Q: A helical tyrosine stands out at the site on this target, a cobalamin B12-binding domain-containing protein from Actinomycetes. The binder is an antibody Fv.

Target sequence: MTTFRDSDLDRPGEAPGSAGRVLVAKIGLDGHDVGAKYVARLLRDSGFEVVYLGIRQRVEAVVRAAIDENVDIVGLSILSGSHVALVERVCALLAEEDDDPPPVVVGGVIPPEDHQALKELGVRAIFNAGTSPEQMVDVMRRLVIDPDAVAAGEP

Starting design: VH: QVQLQQSGPRLVRPSQTLSLTCAISGDSKSADRDSWSWIRQSPSRGLEWLGRTYLDGKTQNDYAVSVKSRITVNPDTSRNQFTLQLNSVTPEDTALYYCARFTESETAFDIWGQGTLVTVSS VL: QSALTQPASVSGSPGQSITISCTGTSSDDRFLLFASWYQQHPDKAPKVLLYEDDNLASGVSSRFSGSKSGNTASLTISGLQAEDQADYHCSSLGPFNTTVFGGGTKLTVL

Backbone model:
């Protein structure tokens, strides 16, 4: 084992027993949680600590939980058609609360024409029906280590 | 007790649209948390989930990647039913078609229709 | 197209226990999560037996039990009876509100 200084011990995702802490929430009027429940279980089985807020969360509650729980990633699951506006509000509120906010990722039925708008808002990854569970886990691991990373492949 | 009753033609010609209806009857007080799917069964592929709809008038449908370009599931809340439309069928779409309720409380298909064997043949 | 691998057939004698496996087979086809099991007699619709890996559905005999280890789910039938002769299907949730099924297993009771 190599001896490290205290500053050298700051290695997210390398901590014993932890791949990182991820918030998973469904925001807006979406009343169905099967997709978010799936993602939460997948991430837990992959070594992440998951803060799961459930359905119909207000944007303000999501942001408060993300800050209070000191999450590494904010994951938004959306089945409704209001995704760009809701994501914009989440990103704006996170930036108001933290000068180095956690990266935001989005999953769900996202039309291809909205991908560029989401990227311009700062979304680091978009997960859709073509995204494999292994790809999702790999992207999340990279984002814990390097929050400014852009996912390989689509988006 | 919730029951699902299927109807629709049993013979469809290639290139046509397969259309089936599933009528929902009985006590459906948990409809807010449930979704309604079409699943088909063939000897070569077994059970295959095709897609789902929500009878809430606002949640987008989900479709299997394999049929996404050809499928539509239409909710009809006024008649408490939903339909399957599968366009441009081929003989490989010959199968026994089921509608089924997916309950989020059990994360499973707990109620199934009786099944409709649809043959696609010229 | 089956995303989950099940044995094509299994057999057992009355009174014995048998186990049917269900395994995810590729990165696109799942980590096996929220497994459920369905029994299907000839000319009948499937009937749910187990959900969320190991929970017994309402009205189902406790002779049926489920487990999951890693990417493999298992259905065990103890005290095998003639009426257990049927096809058995496993399923898993997938991402984005999808569902996948295994290829099915024919159980013969000898």

How do they meet?

A: The light chain (LC) covers that tyrosine, Tyr38, while the heavy chain (HC) meets the target's His32 loop. Binder residues carry an HC or LC label, unlabelled ones are the target's, and numbering is sequential along each chain. All structures and binding effects here are computed predictions, with no experimental measurements behind them.

Q: With the starting design as the template, what do LC F31S and LC L33K do?

A: This mutant is a far poorer predicted binder. In the template's CDR-L1, LC Phe31 rests against Leu42, Pro133 and Glu134, and LC Leu33 against Tyr38 and Leu42. The mutant cannot be placed reliably, but a small polar side chain and a charged one probably suit this largely nonpolar patch badly.

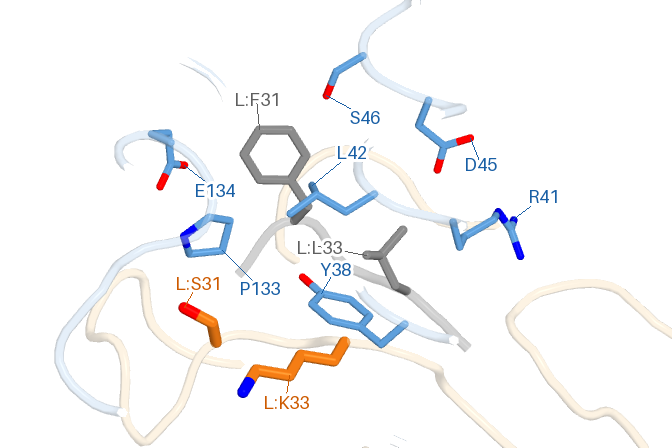
LC L33K and LC F31S near Tyr38, Leu42 and Pro133, with old side chains gray, new ones orange and target residues blue. Here and below, any dashes link polar atoms that lie close in one sampled model; the description keeps to bonds found in a majority of the models.

Q: What about HC T59Q with HC F102G?

A: The pair ranks far worse. HC Thr59 in CDR-H2 lies against His32, and HC Phe102 in CDR-H3 grazes Val34. No trustworthy pose emerges for the mutant. Glycine may loosen CDR-H3, though either mutation could be responsible.

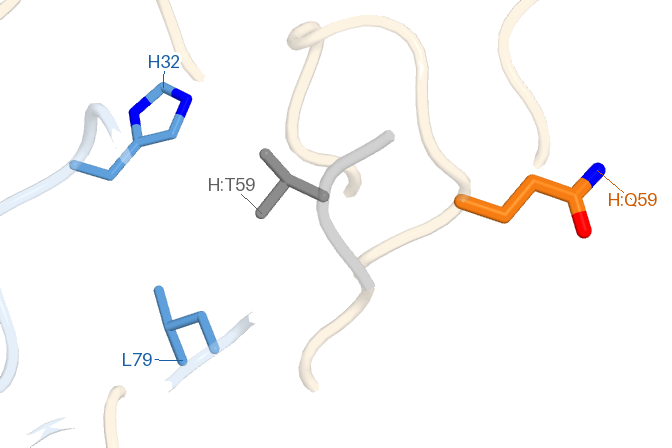
HC T59Q near His32 and Leu79, with the mutant laid onto the earlier pose.

Q: And HC D34L with LC D28W?

A: They score about level with the template, which stays. LC Asp28 only skims Pro133, whereas tryptophan spreads over Thr131, Ser132 and Pro133. HC position 34, in CDR-H1, remains at the fringe of His32. The added contact brings no net predicted gain.

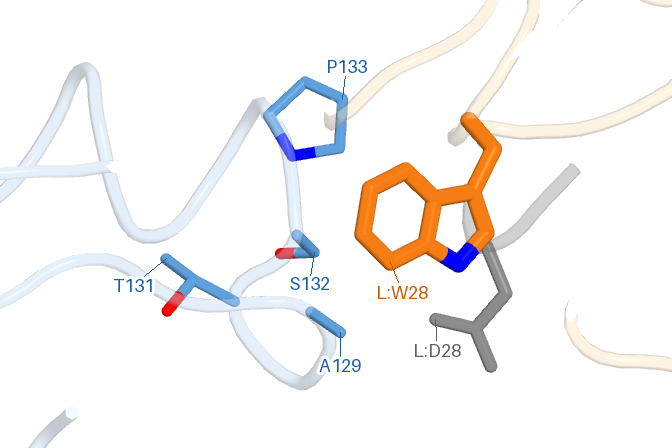
LC D28W beside Thr131, Ser132 and Pro133.

Q: How does HC D34T with LC L33V fare?

A: It ranks better and becomes the template. LC Val33 keeps leucine's contact with Tyr38 but leans on Arg41 instead of Leu42, so the shorter, branched side chain may fit the helix more comfortably. HC Thr34 hardly reaches His32, like the aspartate before it, yet removing that charge could also contribute.

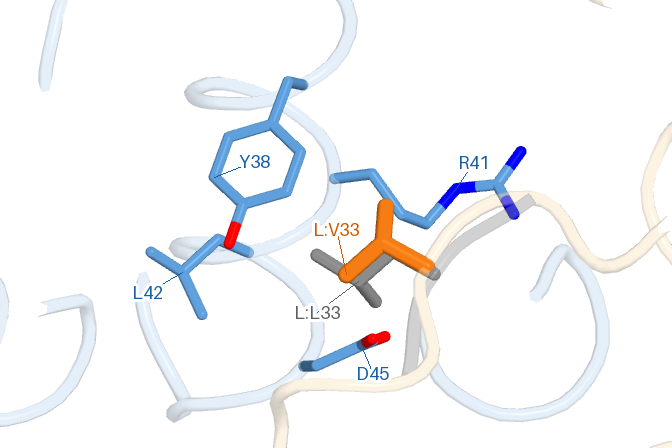
LC L33V with Tyr38, Arg41 and Leu42.

Q: What comes of HC E104D and LC F34L?

A: The combination is computed to be favorable, and both mutations carry forward. In CDR-H3, HC Asp104 gives up glutamate's hydrogen bond and packing with His32, while still meeting Val34, Lys37 and the backbone of Asp33. In CDR-L1, LC Leu34 covers Lys37 and Arg41 as phenylalanine does. The backbones of HC Arg33 and HC Ser105 gain hydrogen bonds to Gly31 and Lys37 respectively, while HC Thr107 and LC Asn97 lose theirs to Lys37 and Gly35. Smaller side chains may let the loops settle differently.

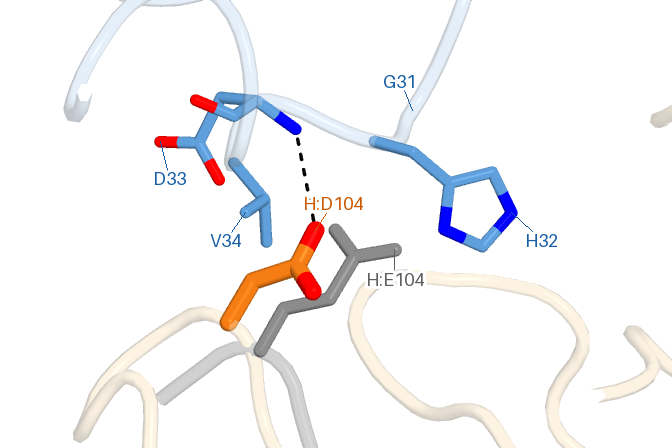
HC E104D beside His32, Asp33 and Val34.

Q: What about HC K58Q with LC F96P?

A: This mutant is a better predicted binder and takes over as the template. LC Phe96 in CDR-L3 contacts Asn128 and Ala129, and proline keeps only Ala129. HC position 58 in CDR-H2 has no lasting contact either way. Contacts do not explain the gain, although proline might stiffen its loop in a useful shape.

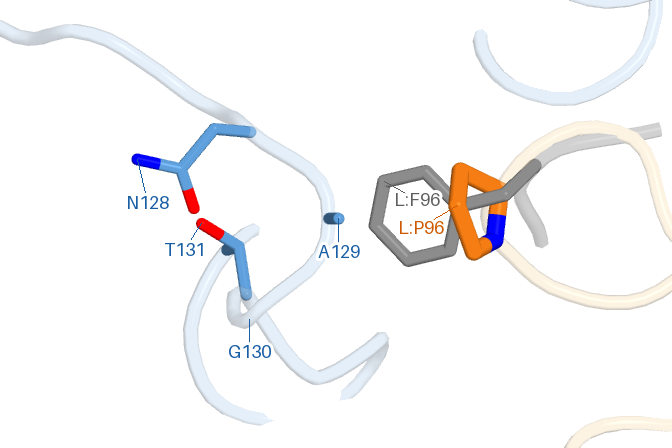
LC F96P near Asn128 and Ala129.

Q: And HC Y54N with LC L93I?

A: They score below the template. LC Leu93 in CDR-L3 spans Val34 and Tyr38, but isoleucine reaches only Tyr38, perhaps because it branches nearer the backbone. HC Asn54 retains tyrosine's contact with His32. The salt bridges from HC Asp32 to Arg56 and HC Arg33 to Asp33 also disappear, so the cost may be shared.

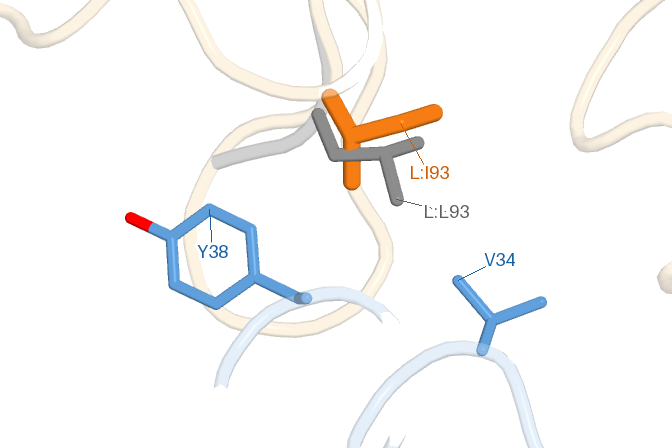
LC L93I with Val34 and Tyr38.

Q: What happens with HC D56A and LC D28G?

A: The pair is computed to be roughly neutral and is not kept. HC Asp56 in CDR-H2 hydrogen-bonds to His32, and alanine does so through its backbone, which may compensate. LC Asp28 has no stable partner in this template, and glycine merely brushes Glu134.

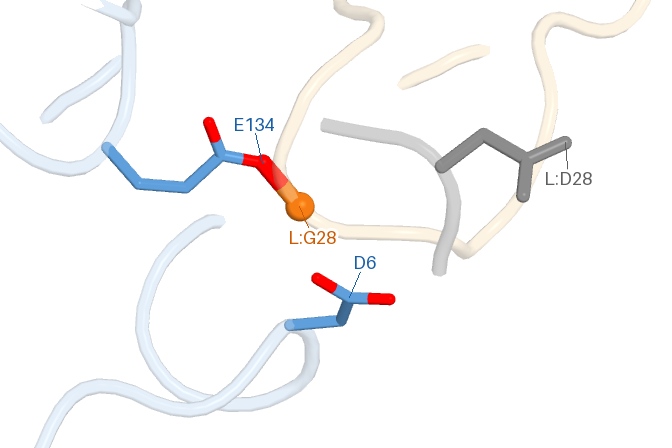
LC D28G with Asp6 and Glu134, the old binder laid onto the new pose.

Q: How about HC T34V with LC P95S?

A: That mutant ranks worse. LC Pro95 in CDR-L3 nestles against Tyr38 and Pro133, whereas serine only grazes Tyr38. Proline rings pack well on aromatic faces, so this is a plausible loss. HC Val34 stays marginal to His32, like threonine, but the salt bridge from HC Asp32 to Arg56 goes.

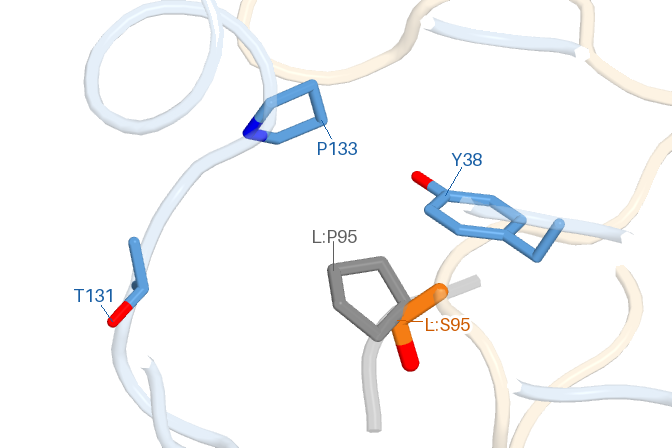
LC P95S near Tyr38 and Pro133.

Q: And if LC P95S comes with LC F31I?

A: The result is a poorer predicted binder than the template. LC Ile31 keeps Leu42 but lacks phenylalanine's reach to Pro133 and Glu134, and LC Ser95 again scarcely meets Tyr38. Both positions let go of Pro133, probably weakening the nonpolar cover even though LC Pro96 picks up Tyr38.

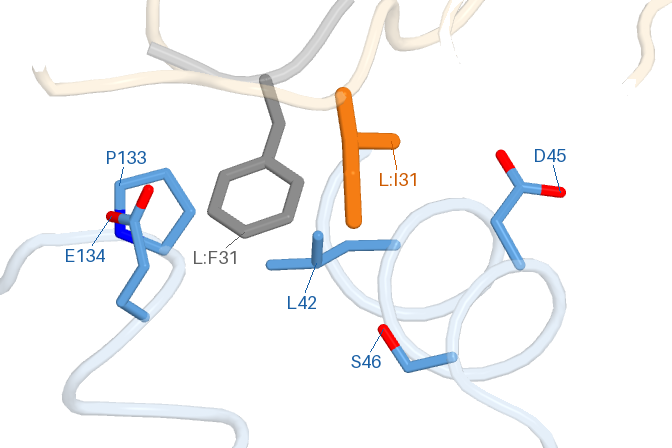
LC F31I with Leu42, Pro133 and Glu134.

Q: What do HC L55Y and LC D28G do?

A: Together they are computed to be unfavorable. Neither original residue holds the target steadily, and the replacements add little: HC Tyr55 in CDR-H2 skims His32, and LC Gly28 skims Pro133. The cost may be indirect, as HC Asp56 loses its bond to His32 and approaches the like-charged Asp30.

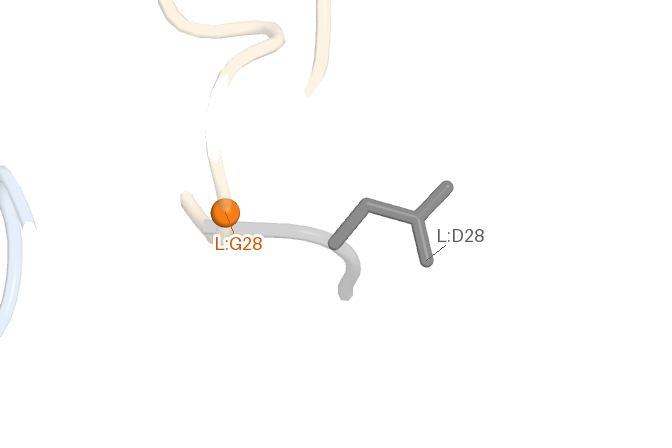
LC D28G, with no target residue close enough to draw.

Q: What about LC D28G with HC T34V?

A: This scores below the template. HC Val34 keeps threonine's faint touch on His32, while LC position 28 gains glancing contacts with Ser132, Pro133 and Glu134. Elsewhere, HC Arg33 loses its Gly31 hydrogen bond and Ile55 packing, and HC Ser105 its bond to Lys37, suggesting that the loops shift.

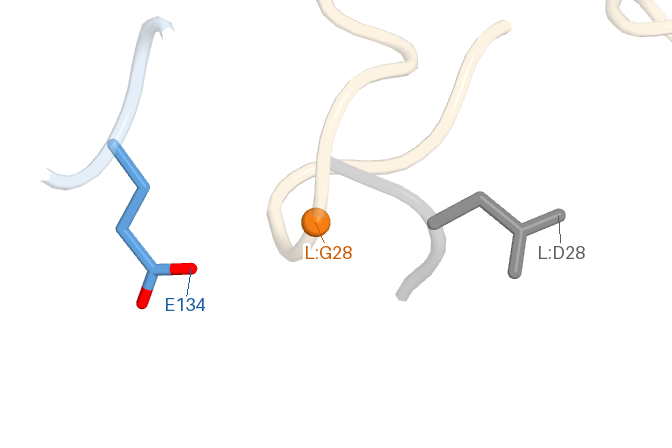
LC D28G near Glu134.

Q: And HC T34V with HC L55Y?

A: The mutant ranks worse. Unlike leucine, HC Tyr55 makes a backbone hydrogen bond to His32, which HC position 34 still hardly reaches. HC Asp32 loses its salt bridge to Arg56, and HC Arg33 trades its backbone-to-backbone bond with Gly31 for another hydrogen bond there. Every HC T34V mutant loses that backbone pairing, so threonine's hydroxyl may support CDR-H1, though the mutation never appears alone.

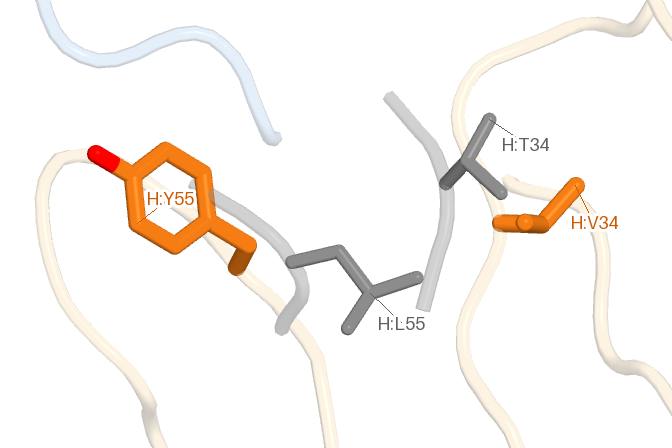
HC T34V and HC L55Y, with no target residue near enough to show.

Q: How does HC F102M with LC V33I fare?

A: It is a far poorer predicted binder. The template's HC Phe102 sits against Val34, whereas methionine finds no stable contact. LC Ile33 adds Leu42 to valine's Tyr38 and Arg41, but the CDR-H1 salt bridges to Arg56 and Asp33 vanish. Losing the ring, adding bulk against the helix, or both may displace the binder.

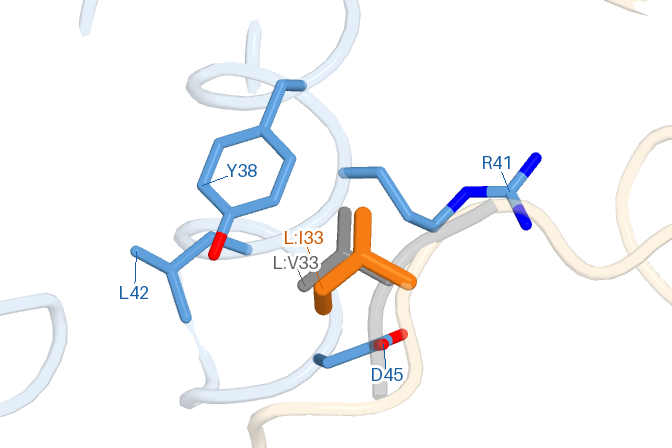
LC V33I with Tyr38, Arg41 and Leu42.

Q: Which design is best overall?

A: The template carrying HC D34T, K58Q and E104D with LC L33V, F34L and F96P. It ranks far better than the start, and its predicted interface is moderately confident.

Final design: VH: QVQLQQSGPRLVRPSQTLSLTCAISGDSKSADRTSWSWIRQSPSRGLEWLGRTYLDGQTQNDYAVSVKSRITVNPDTSRNQFTLQLNSVTPEDTALYYCARFTDSETAFDIWGQGTLVTVSS VL: QSALTQPASVSGSPGQSITISCTGTSSDDRFLVLASWYQQHPDKAPKVLLYEDDNLASGVSSRFSGSKSGNTASLTISGLQAEDQADYHCSSLGPPNTTVFGGGTKLTVL

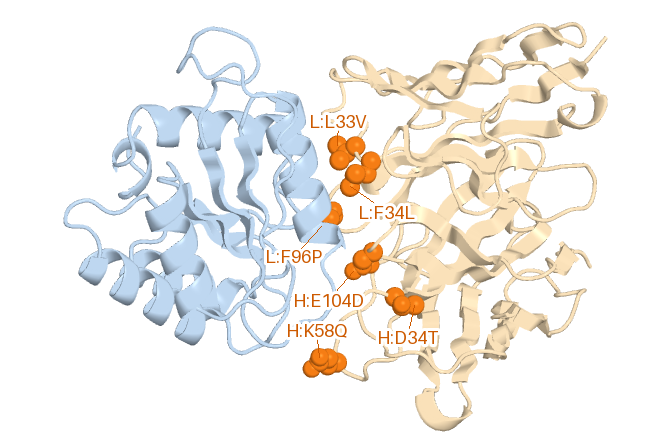
The final complex, with the target pale blue, the binder pale orange and side chains that differ from the start as orange spheres.

Q: What does this target want from a binder?

A: The predictions favor nonpolar cover over Val34, Tyr38, Leu42 and Pro133, supplied by aromatic LC Phe31 and HC Phe102 together with LC Leu93 and LC Pro95. They also favor compact LC Val33 and LC Leu34 along the helix, LC Pro96 by Ala129, and short, polar HC Asp104 at the backbone of Asp33 and Val34.

Complementary charges surround that patch in the model. HC Asp32 pairs with Arg56, HC Arg33 with Asp33, LC Glu52 with Lys37, LC Asp53 with Arg41, and framework LC Lys68 with Asp45.

The predictions argue against polar replacements in the nonpolar patch, removing the rings of LC Phe31 or HC Phe102, and valine in place of HC Thr34. Extra contact at the rim does not reliably help. Because the mutations come in pairs, each single-position preference remains an inference.